# Nanobody design review: a dinitrogenase iron-molybdenum cofactor biosynthesis domain-containing protein

The target was a dinitrogenase iron-molybdenum cofactor biosynthesis domain-containing protein from Pseudomonadota.

Target sequence: MRHLRLVESTKVHAMKVKIAFATSDRRAVNQHFGAAESFAVYELGESETRLIEVAEFIETAMDGHEGKLAAKVELLGDCAAVYCNAVGASAIQQLLAKGIQPMRVDEGTLIDELLCSLQRSMANEPPVWLAKHLKKQSVGGRFAEDEEWQE

Starting nanobody, numbered sequentially along the chain: QVQLQESGGGLVQPGGSLRLSCAASGFTSGIRAMYWVRQAPGEGREWVSVILTRSGSTYYADSVKGRFTIARDNVKNTLYLLMDSLKSDDTAVYYCAAYAESPGRLIISIHWGQGTQVTVSS

Co-folded model of the target and the binder:
């Protein structure tokens, strides 16, 4: 990137990440990852949040199949994290392989509260997974090996 | 407004082959994934295969892996299912589906075709 004819603009303030939430009501995290009927995807910026997609998975066609899990993970591939009430070991491995941080929260945890908390942390001490995604947007690849943040 | 139209079904002997087609039209915001799903008499719908349009990644149900191939022609906006080594258990109505935006632009959901009959019988 570099892109570089762009460095002199205020584009730095447009640093944004996508966060997915396993939800049936778009208000609270209330579903397990594997069984989730929908995901609300928010774009999170330093001073704004915006619901950008609701990804609905019709429960009958893909339930219980290997391809369902892989396709679900792939369709969330641009997200930095996914919040759910539970997530199985196979799903964790597949999500991490795609650079998506699985986050487990109690049923009923409010999406707006999670977004506010993450947004505050973007300016102060972001979680490691969030800091890693923010660094990728601001620099052109430092150590192109196993995605580790601390190198 | 959005439309998926399947074709290519028919009667075929065990061990034979068929190619199903699905023409997609009216999808202005682009399609995120396309699927083949089948329904045998008296049974629920069974997922068969999916192709993700951005990455081109393909996935198959275990029951068809190695025998069926999903492919997409981006220019014609047409989905294909190449079915080889057909068995009587493959007899079903085959549905095309597209994972795409609904009116309103926020909701990404599955849109269904009408189906095409595949019958594998001697």
């Amino acid at each position: 990137m570099r892109h570089l004819r762009l460095v002199e603009s205020t584009k730095v303030h447009a640093m944004k990440v996508k966060i997915a939430f396993a939800t049936s009501d778009r208000r609270a995290v209330n579903q397990h990852f594997g069984a989730a009927e929908s995901f609300a995807v928010y774009e999170l910026g330093e001073s704004e949040t915006r619901l950008i997609e609701v990804a609905e998975f019709i429960e009958t066609a893909m339930d219980g199949h290997e391809g369902k899990l892989a396709a679900k993970v792939e369709l969330l591939g641009d997200c930095a994290a996914v919040y759910c009430n539970a997530v199985g070991a196979s799903a964790i491995q597949q999500l991490l392989a795609k650079g998506i941080q699985p986050m487990r929260v109690d049923e009923g945890t409010l999406i707006d509260e999670l977004l506010c908390s993450l947004q505050r942390s973007m300016a102060n001490e972001p979680p490691v997974w969030l800091a890693k995604h923010l660094k990728k947007q601001s620099v052109g690849g430092r150590f192109a090996e196993d995605e580790e943040w601390q190198e | 407004q959005v439309q998926l139209q399947e074709s290519g079904g028919g009667l075929v002997q065990p061990g034979g082959s068929l190619r199903l087609s699905c023409a997609a039209s009216g999808f202005t915001s682009g399609i995120r994934a396309m699927y083949w799903v089948r329904q045998a008499p008296g049974e629920g719908r069974e997922w068969v295969s999916v192709i993700l349009t951005r990455s081109g990644s393909t996935y198959y149900a275990d029951s068809v892996k190695g025998r069926f191939t999903i492919a997409r022609d981006n220019v014609k906006n047409t989905l294909y299912l190449l079915m080889d080594s057909l068995k009587s258990d493959d007899t079903a109505v085959y549905y095309c589906a597209a994972y795409a935006e609904s009116p309103g632009r926020l909701i990404i959901s599955i849109h269904w075709g009408q189906g095409t009959q595949v019958t594998v019988s001697s």

All structures and binding effects described here were predicted by computation, and none was measured.

## Design 1: I108H

I108H, in CDR3, outperformed the starting nanobody in silico and became the parent sequence. Binder I108 had lain against target E53, with its backbone hydrogen-bonded to the target strand at V54 and E56. Histidine kept these contacts and added a hydrogen bond to E53, so a polar ring probably suited the carboxylate better than a hydrocarbon did.

Elsewhere, binder R32 and A33 gained contacts with target L75, binder W47 traded target M62 for K68, and binder Y99 let go of target E56.

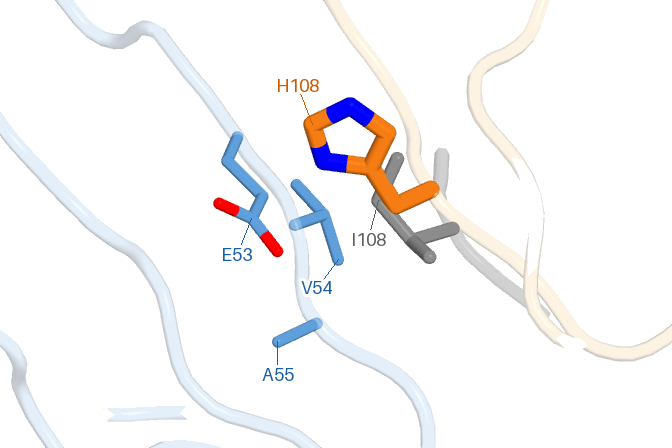
I108H beside target E53, V54 and A55, with the old side chain in gray, the new one in orange and target residues in blue. In every panel, a dashed line is a polar contact in that particular model; the text follows the consensus of the predictions, so the two can differ.

## Design 2: L106W/S109G

The CDR3 pair L106W/S109G scored below the parent sequence and was dropped. Binder L106 had rested against target L51 and I52 and made a backbone hydrogen bond with target V54. Tryptophan kept only the L51 contact, while glycine lost binder S109's faint contact with target E56. The bulky ring may have disturbed the strand pairing, or glycine may have loosened the loop.

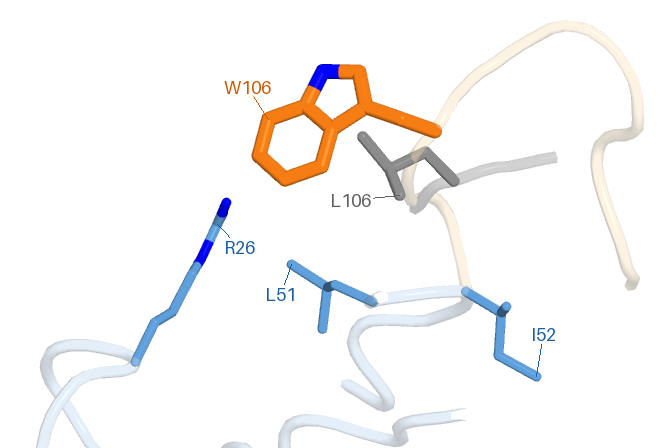
L106W with target R26, L51 and I52.

## Design 3: Y59H/L106N

With Y59H/L106N, predicted binding was weaker, and the parent sequence stood. In CDR2, binder Y59 had covered G67, A70 and A71 on a target helix, whose small residues leave room for a flat ring. The shorter histidine reached only G67. Asparagine at binder 106 merely grazed target I52, E53 and V54, without the backbone bond. Both edits reduced nonpolar contact, and either could have been responsible.

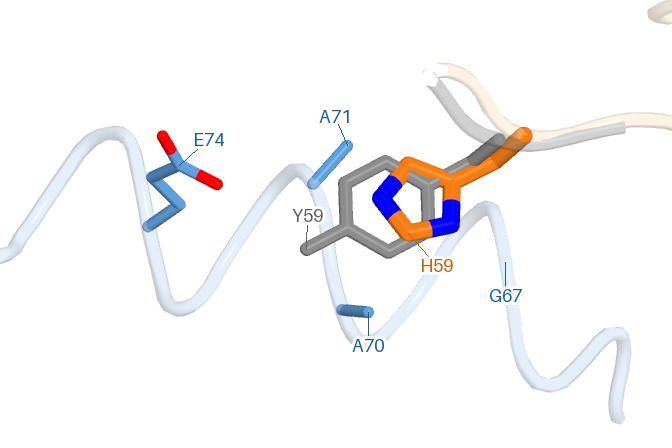
Y59H alongside target G67, A70, A71 and E74.

## Design 4: L106H/I110D

L106H/I110D underperformed the parent sequence in silico and was not kept. Histidine at binder 106 only brushed target I52 and E53, and the backbone bond to target V54 was again absent. Further along CDR3, aspartate gave up binder I110's contact with target I58 and sat marginally against target E56, a like charge. The design probably suffered from replacing hydrophobic anchors at both ends of this CDR3 segment.

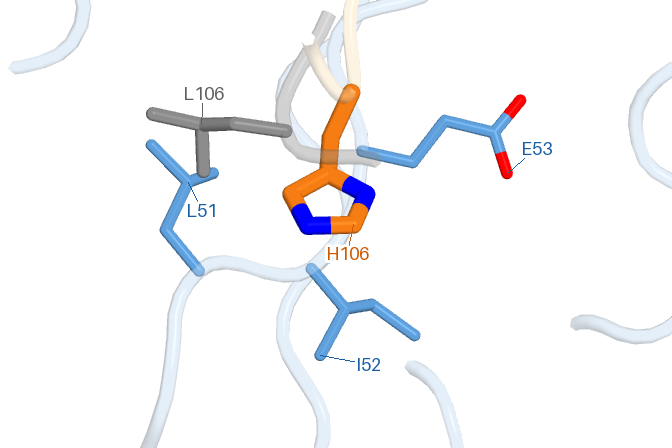
L106H near target L51, I52 and E53.

## Design 5: Y59N/L106V

By the model, Y59N/L106V was far less likely to bind than the parent sequence, and it was discarded. The nanobody could not be placed reliably on the target, leaving no new contacts to interpret. Asparagine lacks the ring that binder Y59 laid on the helix, and valine has less reach than leucine toward target L51 and I52, so both patches may have weakened together.

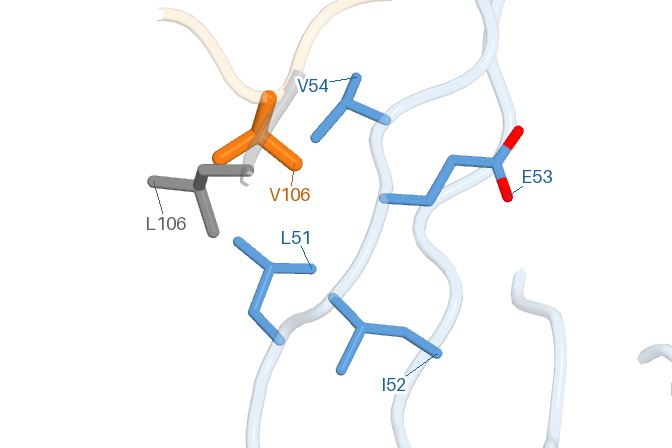
L106V with target L51, I52, E53 and V54.

## Design 6: Y35I

The single CDR1 edit Y35I scored far below the parent sequence and was rejected. Binder Y35 had leaned on target I58, in the loop following the strand, whereas isoleucine found no lasting contact. Binder A33 also lost target L75, and binder Y99 lost its hydrogen bond to target E53. These wider losses suggested that tyrosine both reached the target and supported neighbouring binder residues.

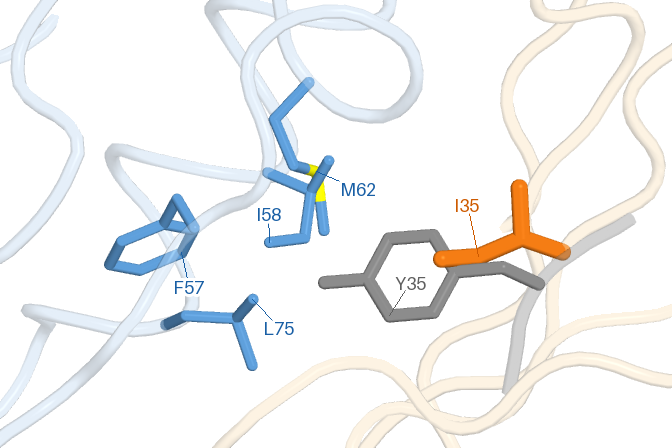
Y35I among target F57, I58, M62 and L75.

## Design 7: Y99F/H108I

Y99F/H108I, both in CDR3, was predicted to be deleterious and was not carried forward. Binder Y99 and H108 had each hydrogen-bonded to target E53, which neither replacement could do. Phenylalanine added contact with target E56 and F57, and isoleucine with target A55, but this apparently did not compensate. The contacts of binder R32 and A33 with target L75, gained in design 1, disappeared, consistent with the reversal at 108 bearing some of the cost.

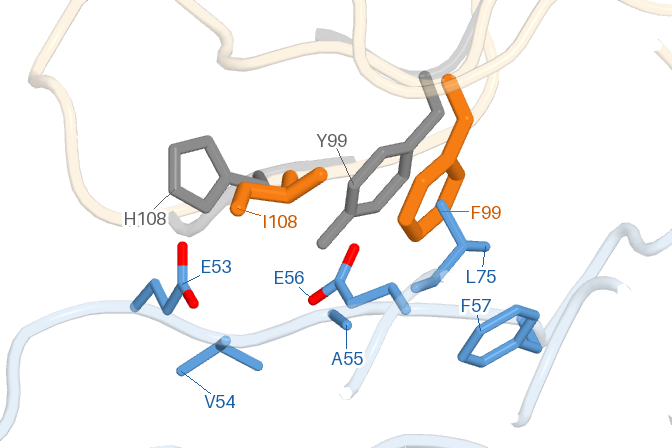
Y99F and H108I with target E53, V54, A55, E56, F57 and L75.

## Design 8: Y35F/R54E

Predicted binding was much weaker for Y35F/R54E, so the parent sequence was retained. Despite keeping a ring, phenylalanine at binder 35 did not hold the contact with target I58, hinting that the tyrosine hydroxyl mattered. In CDR2, binder R54 had lightly touched target D78, while glutamate made no persistent contact and brought negative charge toward an acidic surface. The two effects could not be separated.

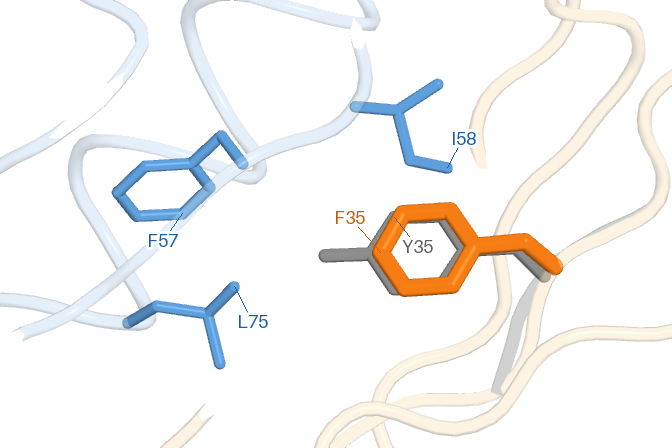
Y35F beside target F57, I58 and L75.

## Design 9: Y59K

Y59K was predicted to be strongly deleterious and was set aside. No dependable binding geometry emerged. Because this edit stood alone, it tied the loss directly to binder position 59. A flexible, charged lysine was probably a poor substitute for a ring lying over target G67, A70 and A71, even with acidic target E74 nearby.

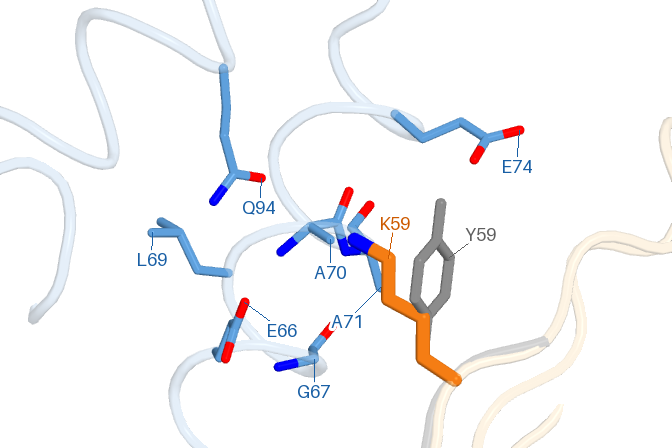
Y59K laid onto the earlier design's pose, with target residues including G67, A70, A71 and E74.

## Design 10: L52R/Y59K

The CDR2 pair L52R/Y59K scored far below the parent sequence and was also dropped. Its position on the target was uncertain. Binder L52 had nestled against target A71, E74 and L75, a partly nonpolar site where arginine might have been too long and polar. However, Y59K alone had already caused a large predicted loss, so this design said little about L52R.

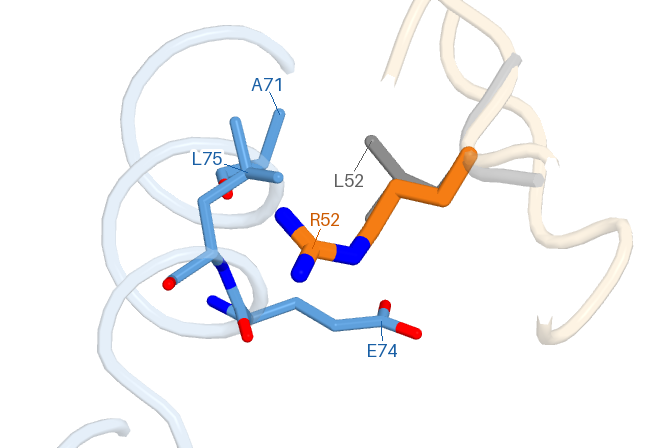
L52R superimposed on the earlier design's pose, beside target A71, E74 and L75.

## Design 11: L52S/H108I

L52S/H108I underperformed the parent sequence by a wide margin in silico, and neither edit was kept. Serine at binder 52 hydrogen-bonded to target E74 but no longer reached A71 or L75. Isoleucine at binder 108 again forfeited the hydrogen bond to target E53. Binder R32 and A33 also lost target L75, and binder Y59 shifted from target G67 toward E74. The new polar bond seemed a poor exchange for the hold around L75, although the reversal at 108 probably contributed too.

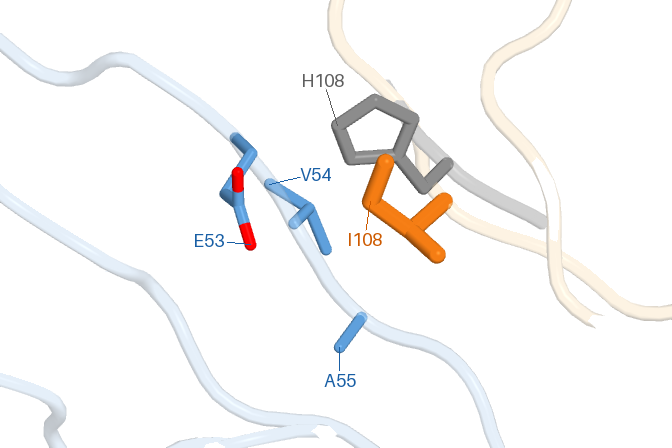
H108I next to target E53, V54 and A55.

## Design 12: I107Y/I110W

The CDR3 pair I107Y/I110W was less likely to bind, by the model, and left the parent sequence unchanged. Tyrosine at binder 107 touched target V54, as isoleucine had. Tryptophan at binder 110 kept target I58 and added contact with target E56, including a hydrogen bond to its backbone. Meanwhile, binder H108 lost its own backbone bond to E56, suggesting that the larger side chains were accommodated at the expense of strand pairing.

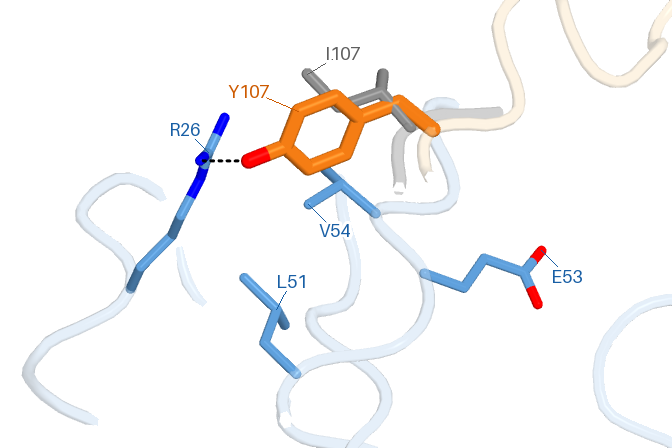
I107Y with target R26, L51, E53 and V54.

## Design 13: L52K/R105E

For L52K/R105E, predicted binding was far weaker than for the parent sequence, and the pair was discarded. The modelled complex was too uncertain to yield contacts. Lysine put a charge where binder L52 had met target A71 and L75. Binder R105, in CDR3, had no stable target partner, but reversing its charge could still have reduced attraction to this acidic site.

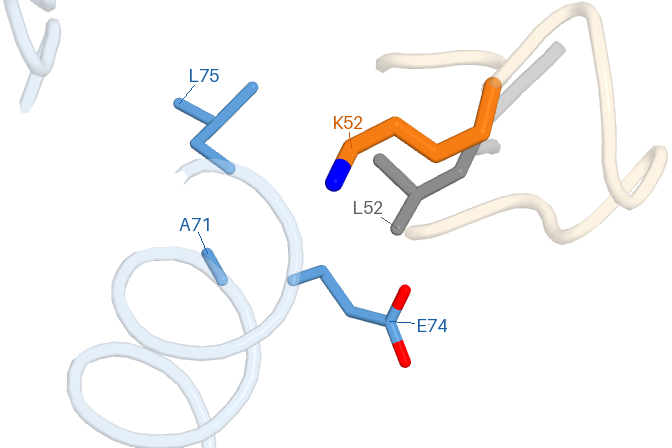
L52K near target A71, E74 and L75.

## Design 14: L52I/Y99N

L52I/Y99N scored above the parent sequence, and both edits were carried forward alongside I108H. Isoleucine at binder 52 preserved the contacts with target A71, E74 and L75. Asparagine at binder 99 gave up tyrosine's contacts with target E53, A55 and L75 and hydrogen-bonded to the backbone of target E56. Binder I110 also gained contact with E56, including a backbone hydrogen bond. The smaller residue at 99 may have let CDR3 settle along the strand, but neither edit was tested alone.

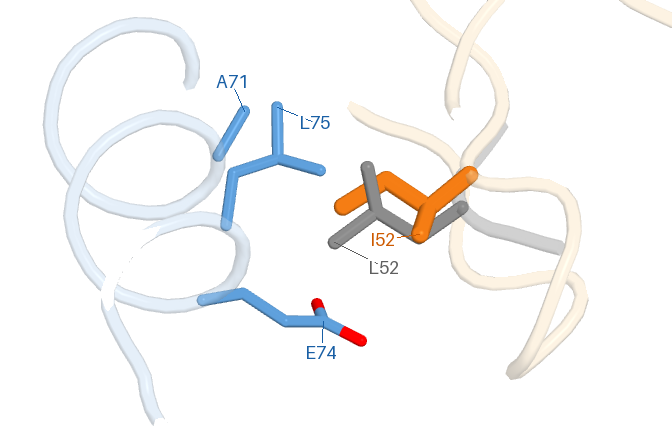
L52I alongside target A71, E74 and L75.

## Design 15: I107L/S109A

I107L/S109A was predicted to be beneficial, and this design became the parent sequence. Binder I107 had by then only skimmed target R26, V54 and E56, whereas leucine made firmer contact with V54 and E56. Alanine at binder 109 stayed at the fringe of target E56, like serine. The closer fit of leucine was a plausible explanation, although a contribution from alanine could not be excluded.

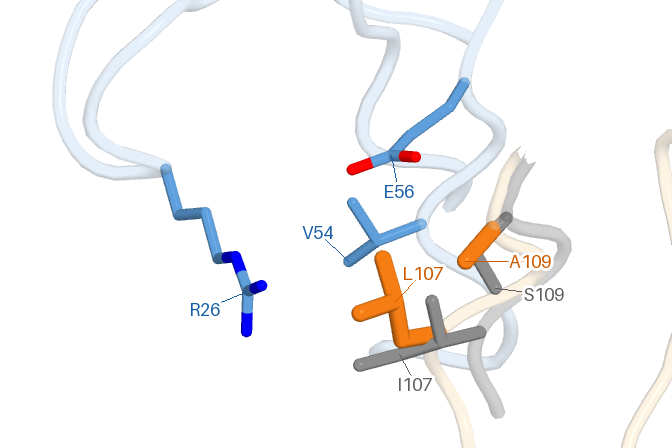
I107L and S109A with target R26, V54 and E56.

## Design 16: A33V/H108F

A33V/H108F greatly underperformed the parent sequence in silico and was rejected. In CDR1, valine at binder 33 kept target L75 and added A71. Phenylalanine at binder 108 maintained the backbone pairing but could not hydrogen-bond to target E53.

CDR2 also loosened: binder I52 lost target L75, binder R54 its salt bridge to target D78, and binder S55 its hydrogen bond to target E74. Valine may have crowded CDR2 away from the helix, though its effect was not isolated.

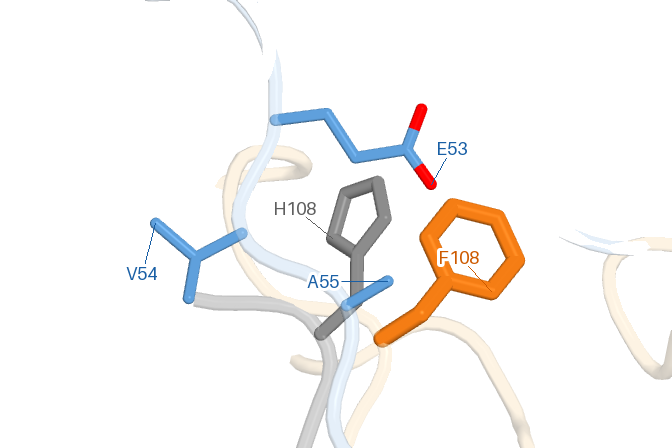
H108F beside target E53, V54 and A55.

## Design 17: Y59R/A109Y

Y59R/A109Y was much less likely to bind than the parent sequence, by the model, and was not adopted. No trustworthy arrangement of the complex was found. Binder Y59 had covered target G67, A70 and A71 and hydrogen-bonded to E74, while binder A109 had scarcely met target E56. The result resembled that of Y59K, although added bulk at 109 may also have interfered.

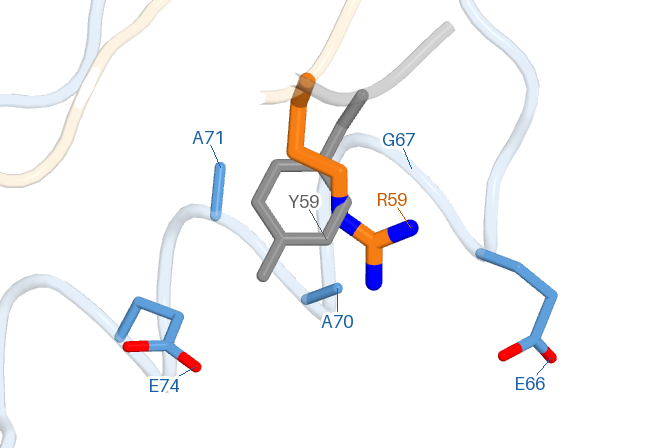
Y59R with target E66, G67, A70, A71 and E74.

## Final sequence: L52I/Y99N/I107L/I108H/S109A

Design 15 was the best overall. It scored far above the starting nanobody, and its interface was predicted with confidence.

Final sequence: QVQLQESGGGLVQPGGSLRLSCAASGFTSGIRAMYWVRQAPGEGREWVSVIITRSGSTYYADSVKGRFTIARDNVKNTLYLLMDSLKSDDTAVYYCAANAESPGRLLHAIHWGQGTQVTVSS

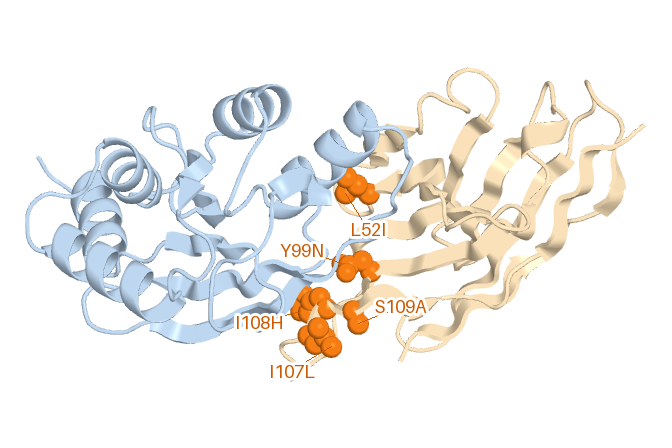
The whole final complex, with the target in pale blue, the binder in pale orange and side chains that differ from the start as orange spheres.

## What this target wants from a binder

Along the target strand, the predictions favored a CDR3 that paired its backbone with V54 and E56. Binder L106 and I110 anchored that segment, the first against target L51 and I52 and the second against target F57 and I58. Between them, histidine at binder 108 supplied a hydrogen bond to target E53, and it was the only gain traced to a single edit. Binder N99, which bonded to the target backbone, and L107 with a small A109 were favored within paired edits.

On the target helix, the predictions favored tyrosine at binder 59 over G67, A70 and A71, and leucine or isoleucine at binder 52 against A71 and L75, with a small binder A33 alongside. Polar partners met the surrounding acids: binder R32 with target E53, binder R54 with target D78, and binder S55 and S57 with target E74. At target I58, tyrosine was preferred at binder 35, joined by binder framework residues V37, W47 and W112.

The clearest changes to avoid were Y35I and Y59K, each strongly deleterious alone in the model. Paired edits also argued against replacing binder L106, putting polar or charged residues at binder 52, adding acidic residues near this acidic site, and introducing bulky aromatics along binder 106 to 110. Extra contacts did not improve predicted binding when they came with lost strand pairing or a lost hydrogen bond from binder 108 to target E53.